# Mutational analysis of a minibinder against a Halieaceae 8-oxo-dGTP diphosphatase

Target, 8-oxo-dGTP diphosphatase from Halieaceae: MPNTEPKVSLKVAVGVVVRGTQVCLSRRRAEQHLAGLWEFPGGKIESGETSQEALHRELFEELGILVNASEPLQTVGHDYASRRVELQCWFVTDFSGEPVGKEGQEVTWVAIDECGEYPMPPPNRVILDSLRRRLASGQVK

Starting binder, 67 residues: DVEEIVAGMSEDELIALAQAMYEAAKNNPKAWRAFLKLLRASREGPGSERFKEVLAELYRAIKRAAQ

Structure prediction before any mutation:
């Protein structure tokens, strides 16, 4: 790859964990910025990791689940005041274990049709729309 | 011996052991690569022979790093 202009950017792996018609959401803890908002679980892709490796690690770390299979869903870009964030979203329907908040956060299953009632950061709403479109079209890959 | 113990574990016990191994490996670069191998092995489920084999390998790698 040719040398590109340096950018302040962050790449994040996000897990859209689905069971039936429900999706797994976690709630930001009281000690965090934007406390009380709900989000899809995930985290920063670290040096030396692929996006999928980071996804599986973050879901294990935050929810205690072992992902058996994951597939790309969508990439969502979002500009914050001082940086650009790229959310690399993965569709996860095949996992072992039961999601629990391993870091003390609230975790719950929410009907996909009811997720709009949960306060979420704007990028997570875009992810939700993509999920709804994927499921409505019958595309599961 | 660790292979015998792992072979007798339930799925919940295997997941719990993997969680303990994560905590031990997350600050140890040599063990961290072995932990990522375990996560890749989870594609066959935590009850699979492959997952159990890699889990035993990870346990030994963590023990060696603690010397």
């Amino acid at each position: 790859m040719p040398n590109t202009e340096p950018k302040v950017s962050l790449k994040v792996a996000v897990g859209v964990v689905v069971r039936g018609t429900q999706v797994c959401l976690s709630r930001r803890r009281a000690e965090q910025h934007l406390a009380g908002l709900w989000e899809f679980p995930g985290g920063k892709i670290e040096s030396g990791e692929t996006s999928q490796e980071a996804l599986h690690r973050e879901l294990f770390e935050e929810l205690g689940i072992l992902v058996n299979a994951s597939e790309p869903l969508q990439t969502v870009g979002h500009d914050y005041a001082s940086r650009r964030v790229e959310l690399q979203c993965w569709f996860v329907t095949d996992f072992s274990g039961e999601p629990v908040g391993k870091e003390g956060q609230e975790v719950t299953w929410v009907a996909i049709d009811e997720c709009g009632e949960y306060p979420m950061p704007p990028p997570n709403r875009v992810i939700l729309d993509s999920l709804r479109r994927r499921l409505a079209s019958g595309q599961v890959k | 011996d660790v292979e015998e113990i792992v072979a007798g574990m339930s799925e919940d016990e295997l997941i719990a052991l993997a969680q303990a191994m994560y905590e031990a490996a997350k600050n140890n670069p040599k063990a961290w690569r072995a932990f990522l191998k375990l996560l890749r092995a989870s594609r066959e489920g935590p009850g699979s022979e492959r997952f159990k084999e890699v889990l035993a390998e990870l346990y030994r790698a963590i023990k060696r790093a603690a010397q």

The site comprised a target helix bearing Glu53, Arg57, Phe60 and Glu61, together with loop residues including Gly64, Leu66, Val67, Ser96 and Lys102. The binder met it mainly through helices 2 and 3. All structures and effects described here were computed, and none was measured. Each step mutated the best design so far, called the parent.

## Phe60 and the adjoining loop

Step 1 introduced F35M, and predicted binding held steady. Methionine lay against target Phe60 as the binder's Phe35 had, suggesting that this contact did not require an aromatic ring. The parent was kept.

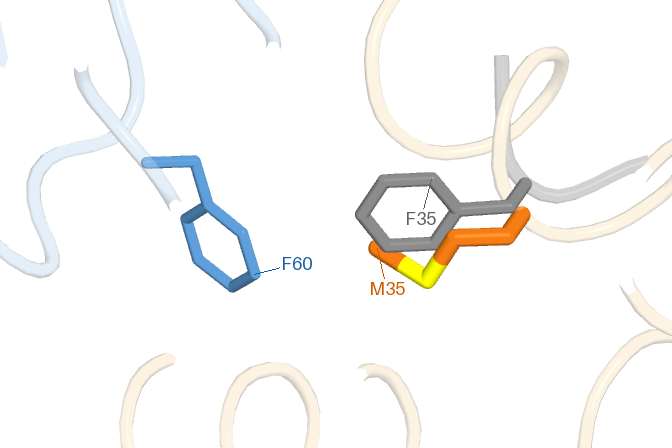
F35M beside target Phe60, with the old side chain in gray, the new one in orange and target residues in blue. Here and below, any dashes link polar atoms that lie close in one sampled model; the discussion ignores those that don't recur across predictions.

In step 2, predicted binding after S42L was worse than the parent's. Binder Ser42 had touched target Leu66 and hydrogen-bonded to the Val67 backbone. The variant could not be placed reliably, possibly because leucine was too large to sit so near the loop.

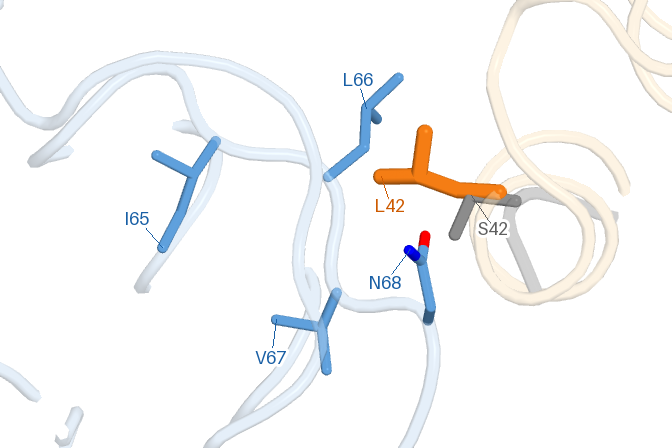
S42L laid onto the earlier design's pose, with target Ile65, Leu66, Val67 and Asn68.

In step 3, Q19Y registered as a large predicted affinity gain. Binder Gln19 had contacted target Phe60 and hydrogen-bonded to Lys102 and the Gly64 backbone. Tyrosine rested against Phe60, Glu61, Gly64 and Lys102, and hydrogen-bonded to the Glu61 backbone instead. Its ring probably covered more surface while its hydroxyl preserved a polar anchor. This variant became the parent.

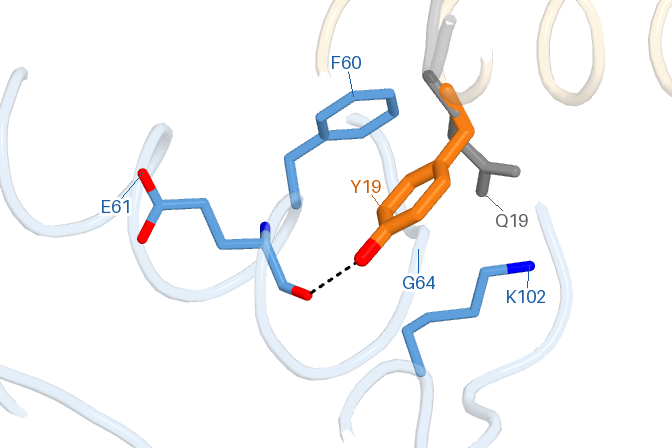
Q19Y with target Phe60, Glu61, Gly64 and Lys102.

Step 4 compared A18Y+Y19E+F35A with the parent, and predicted binding was far worse. No dependable pose emerged. All of these binder positions had bordered target Phe60, so crowding at 18, lost ring contacts at 19 and 35, or a new charge near target Glu61 could each have contributed.

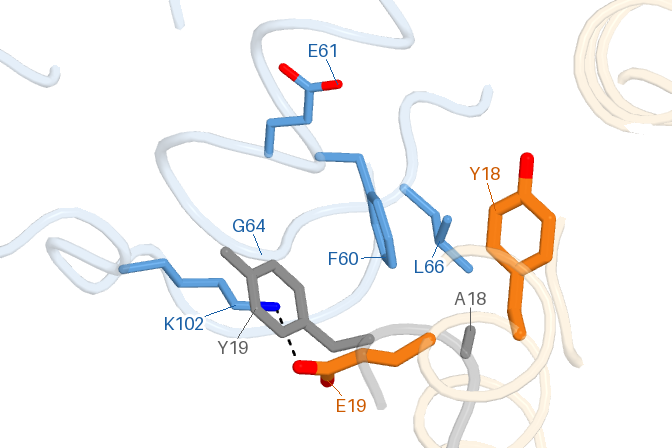
Y19E and A18Y with target Phe60, Glu61, Gly64, Leu66 and Lys102.

Once A18S+L36N+L39Y was made in step 5, the modelled interaction was greatly weakened. Binder Ser18 moved closer to target Phe60, Asn36 grazed Glu53 rather than Arg57, and Tyr39 added His56 to the Arg57 and Phe60 contacts of Leu39. Binder Arg40 formed a salt bridge with Glu53, but Trp32 lost target Arg57, Phe35 lost Phe60 and Pro46 lost Leu66. The new contacts apparently did not compensate, although no single mutation could be blamed.

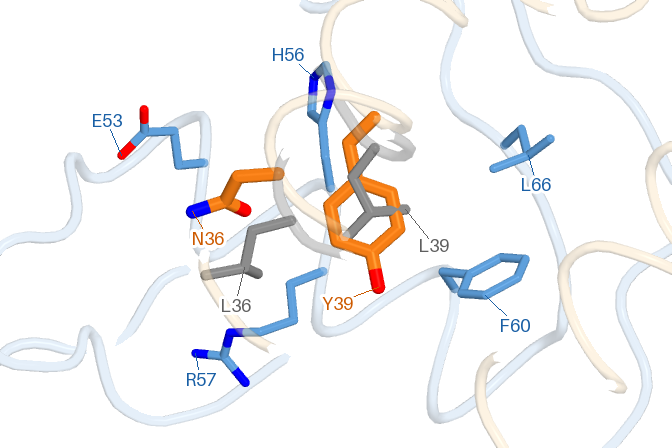
L39Y and L36N with target Glu53, His56, Arg57, Phe60 and Leu66.

## Ser96, Leu66 and the interface rim

Step 6 tested I15E, and predicted binding dropped sharply. Binder Ile15 had leaned on target Ser96, whereas the glutamate variant had no reliable pose. Partly burying a carboxylate in place of a hydrophobic side chain was a plausible cause.

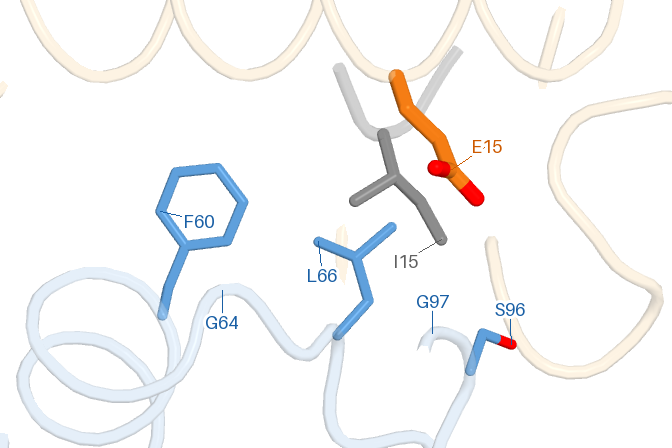
I15E with target Phe60, Gly64, Leu66, Ser96 and Gly97.

Step 7 introduced S42A, and predicted binding improved. In this parent, binder Ser42 still touched target Leu66 but no longer showed its hydrogen bond to Val67. Alanine kept the Leu66 contact, presumably without the cost of burying an unpaired hydroxyl. The mutation was carried forward.

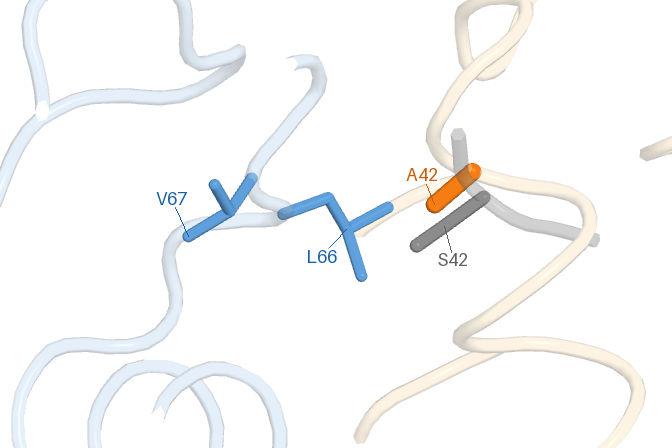
S42A with target Leu66 and Val67.

In step 8, predicted binding after L36R was on par with the parent's. Binder Leu36 had only brushed target Arg57, while arginine formed a salt bridge with Glu53 and a hydrogen bond to the Gly48 backbone. Competition from water may have cancelled the benefit of these polar contacts. The mutation was not retained.

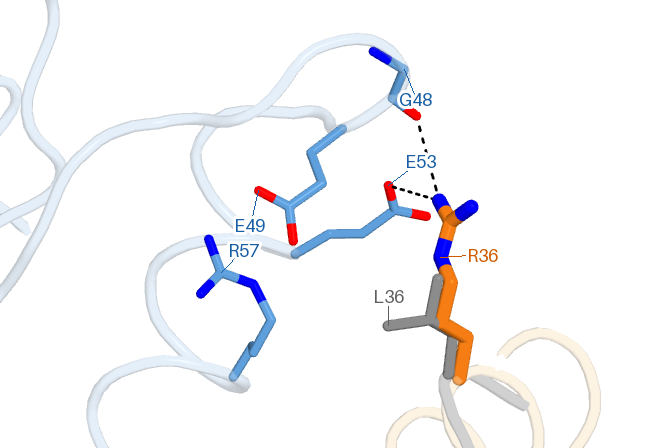
L36R with target Gly48, Glu49, Glu53 and Arg57.

In step 9, I15Q+Y19W+P46W registered as a large predicted affinity loss, and the pose became uncertain. The mutations replaced binder Ile15 at target Ser96, Tyr19 with its backbone hydrogen bond, and Pro46, a loop residue lying on target Leu66 and Ser96. Added polarity, added bulk or an altered loop might have been responsible.

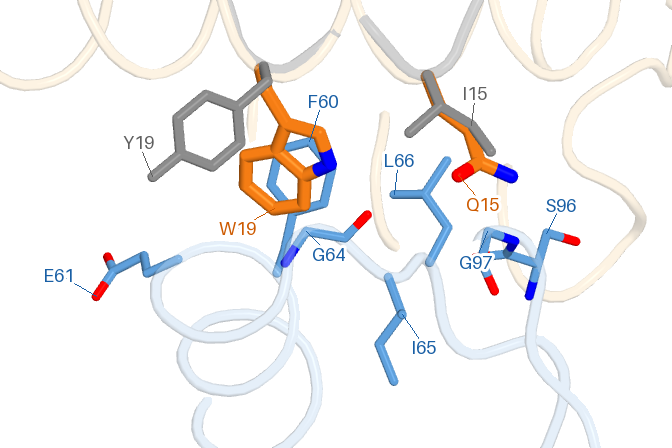
Y19W and I15Q laid onto the earlier design's pose, with target Phe60, Glu61, Gly64, Ile65, Leu66, Ser96 and Gly97.

Step 10 compared E11D with the parent, and predicted binding was about equivalent. Binder Glu11 had scarcely reached target Ser96, and the shorter aspartate made no stable contact. Binder Arg43 also lost target His56, and Pro46 lost Leu66, without evident cost. The parent was kept.

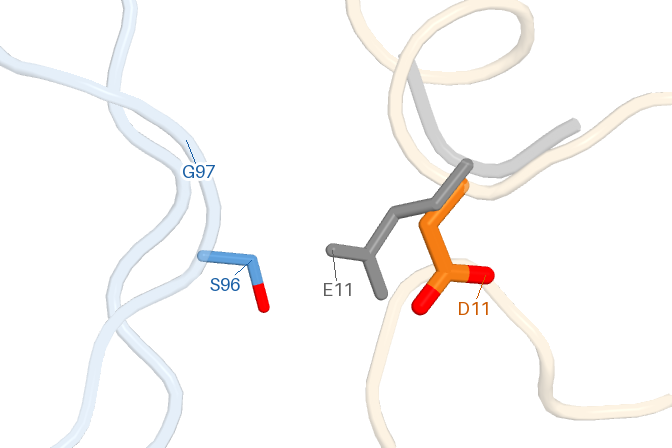
E11D with target Ser96 and Gly97.

Once R50E was made in step 11, the modelled interaction was preserved. Neither side chain at this position in binder helix 4 engaged the target consistently, which probably explained the tolerance of charge reversal. Binder Arg43 again lost target His56, and the parent stood.

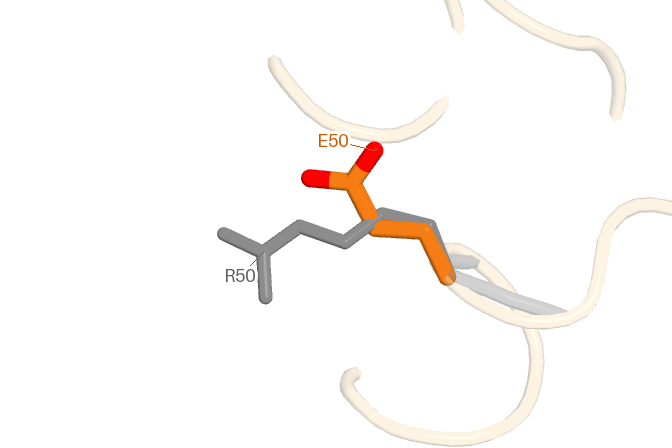
R50E, with no target residue close enough to be drawn.

## The contact helices and their flanking positions

Step 12 tested E11I+Y22A+L39E, and predicted binding fell steeply, with no trustworthy pose. Binder Glu11 had been marginal, but Tyr22 had covered target Phe60 and Glu61, and Leu39 had covered Arg57 and Phe60. Removing a ring and placing a charge beside Phe60 were likely liabilities, though their effects were not separated.

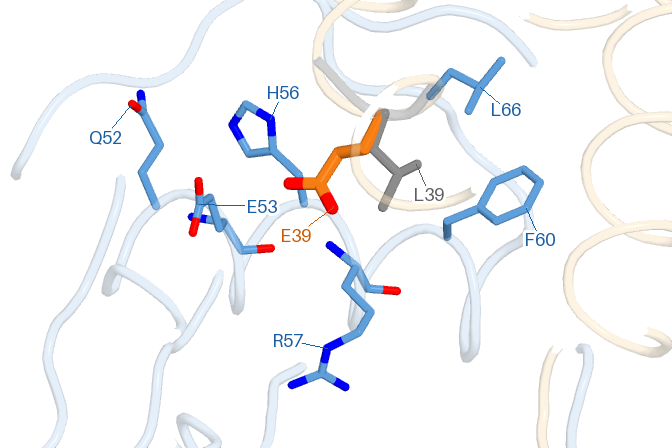
L39E laid onto the earlier design's pose, with target Gln52, Glu53, His56, Arg57, Phe60 and Leu66.

Step 13 introduced A42I, and predicted binding deteriorated severely. Binder Ala42 had fitted against target Leu66, but the isoleucine variant could not be positioned with confidence. Together with the leucine result, this suggested room for only a small side chain.

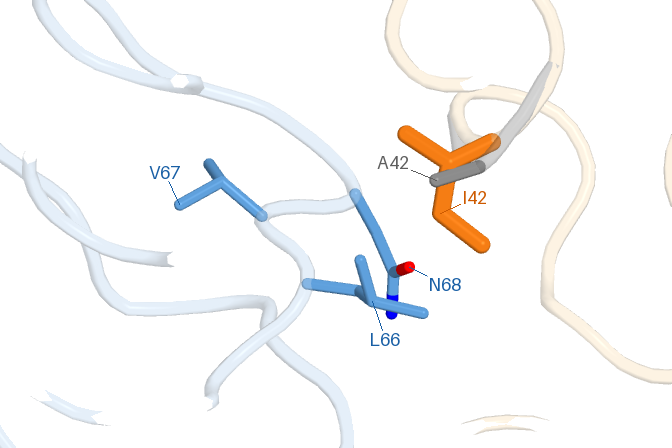
A42I with target Leu66, Val67 and Asn68.

In step 14, predicted binding after E23K+N27S+N28D was better than the parent's. Binder position 23, in helix 2, and positions 27 and 28, in the following loop, made no persistent target contact before or after. The contacts therefore did not explain the gain. The mutations were carried forward together, with their individual contributions unknown.

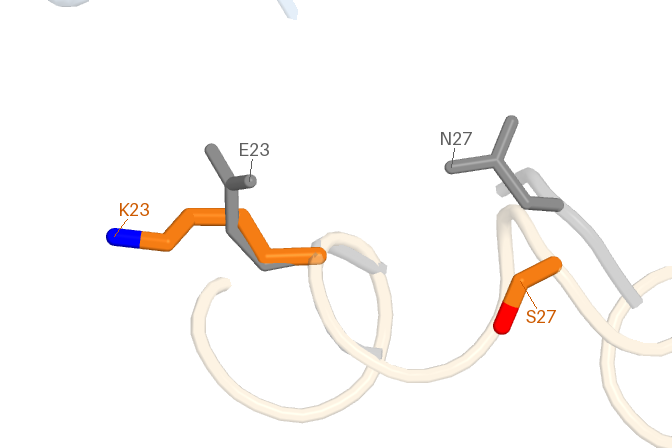
E23K and N27S, with no target residue close enough to be drawn.

In step 15, A18S+R43D+F51I registered as a large predicted affinity loss and yielded no reliable pose. In the parent, binder Ala18 had grazed target Phe60, Arg43 had hydrogen-bonded to Gln52, and Phe51 had rested on Leu66. A lost hydrogen-bond donor or poorer hydrophobic packing may have mattered. A18S had also appeared in step 5 but was never tested alone.

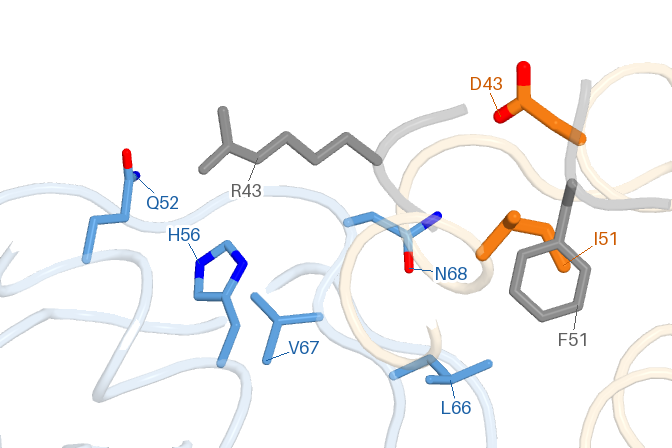
R43D and F51I laid onto the earlier design's pose, with target Gln52, His56, Leu66, Val67 and Asn68.

## The Phe60 face and binder helix 4

Step 16 compared A18M with the parent, and predicted binding was far worse. Where alanine had just reached target Phe60, methionine pressed on Phe60 and Leu66. Binder Glu11, Ile15 and Leu36 gained contacts with target Ser96, Leu66 and Arg57, respectively, but binder Ala42 and Phe51 lost Leu66, and Pro46 lost Ser96. The longer side chain appeared to displace the existing packing.

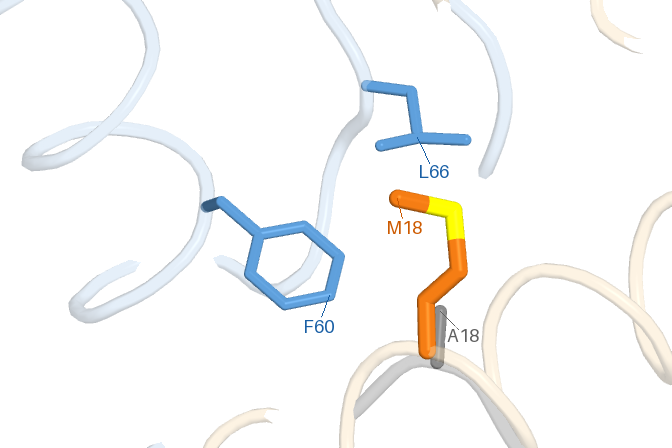
A18M with target Phe60 and Leu66.

Once Y22K was made in step 17, the modelled interaction was strongly undermined. Lysine contacted target Phe60 and Glu61, as binder Tyr22 had, so the contact partners alone did not account for the loss. A flexible, charged chain probably covered Phe60 less well than a flat ring, and no salt bridge with Glu61 appeared.

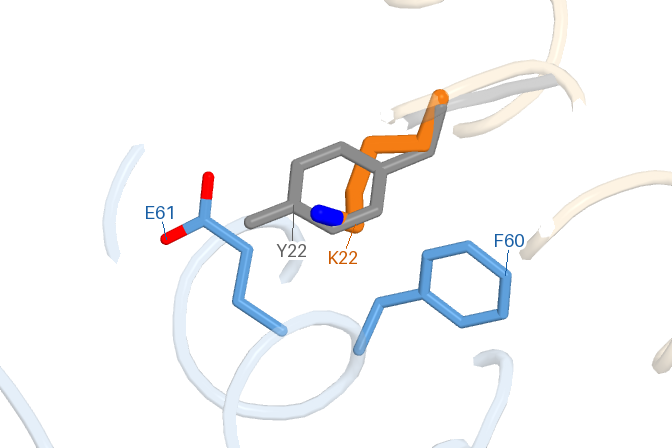
Y22K with target Phe60 and Glu61.

Step 18 tested R50E on the updated parent, and predicted binding held steady. As before, neither binder residue made lasting contact with the target, and arginine was retained.

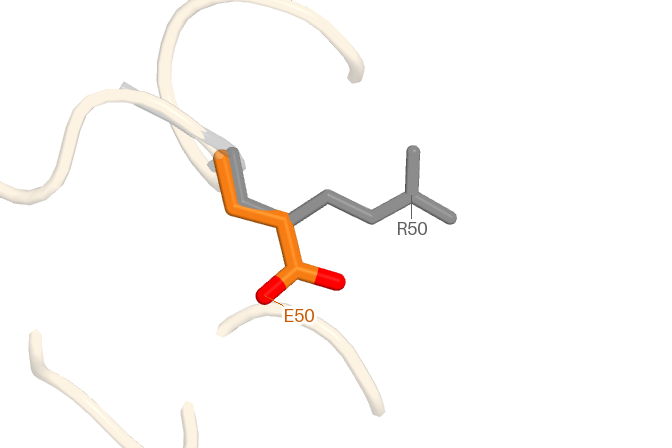
R50E, with no target residue near enough to be shown.

## Requirements of the site

The best design carried Q19Y+E23K+N27S+N28D+S42A. It had a confidently modelled interface and was predicted to bind far better than the starting binder.

Final sequence: DVEEIVAGMSEDELIALAYAMYKAAKSDPKAWRAFLKLLRAAREGPGSERFKEVLAELYRAIKRAAQ

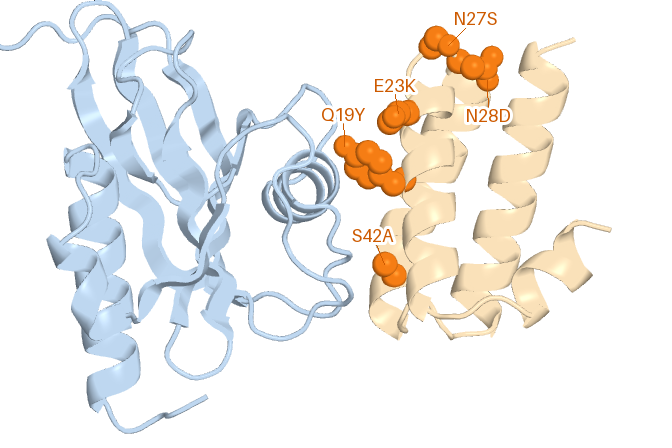
The whole final complex, with the target in pale blue, the binder in pale orange and side chains that differ from the start as orange spheres.

The predictions favored hydrophobic coverage of target Phe60 and Leu66. Around Phe60, they favored tyrosine at binder positions 19 and 22, with Tyr19 also hydrogen-bonding to the target Glu61 backbone, and either phenylalanine or methionine at 35. Alanine was preferred at 18 and 42, and hydrophobic Ile15 against target Ser96. Binder Trp32 and Leu39 covered target Arg57, Pro46 and Phe51 covered Leu66, and Arg43 hydrogen-bonded to Gln52, although none of these was mutated alone.

The predictions disfavored bulk at binder positions 18 and 42, glutamate at 15 and lysine at 22. Positions 11, 36 and 50 tolerated the single mutations tested, and an added salt bridge to target Glu53 brought no clear benefit. Overall, they favored a closely fitted aromatic and aliphatic surface, with small residues where the binder approaches Phe60 and Leu66 most tightly.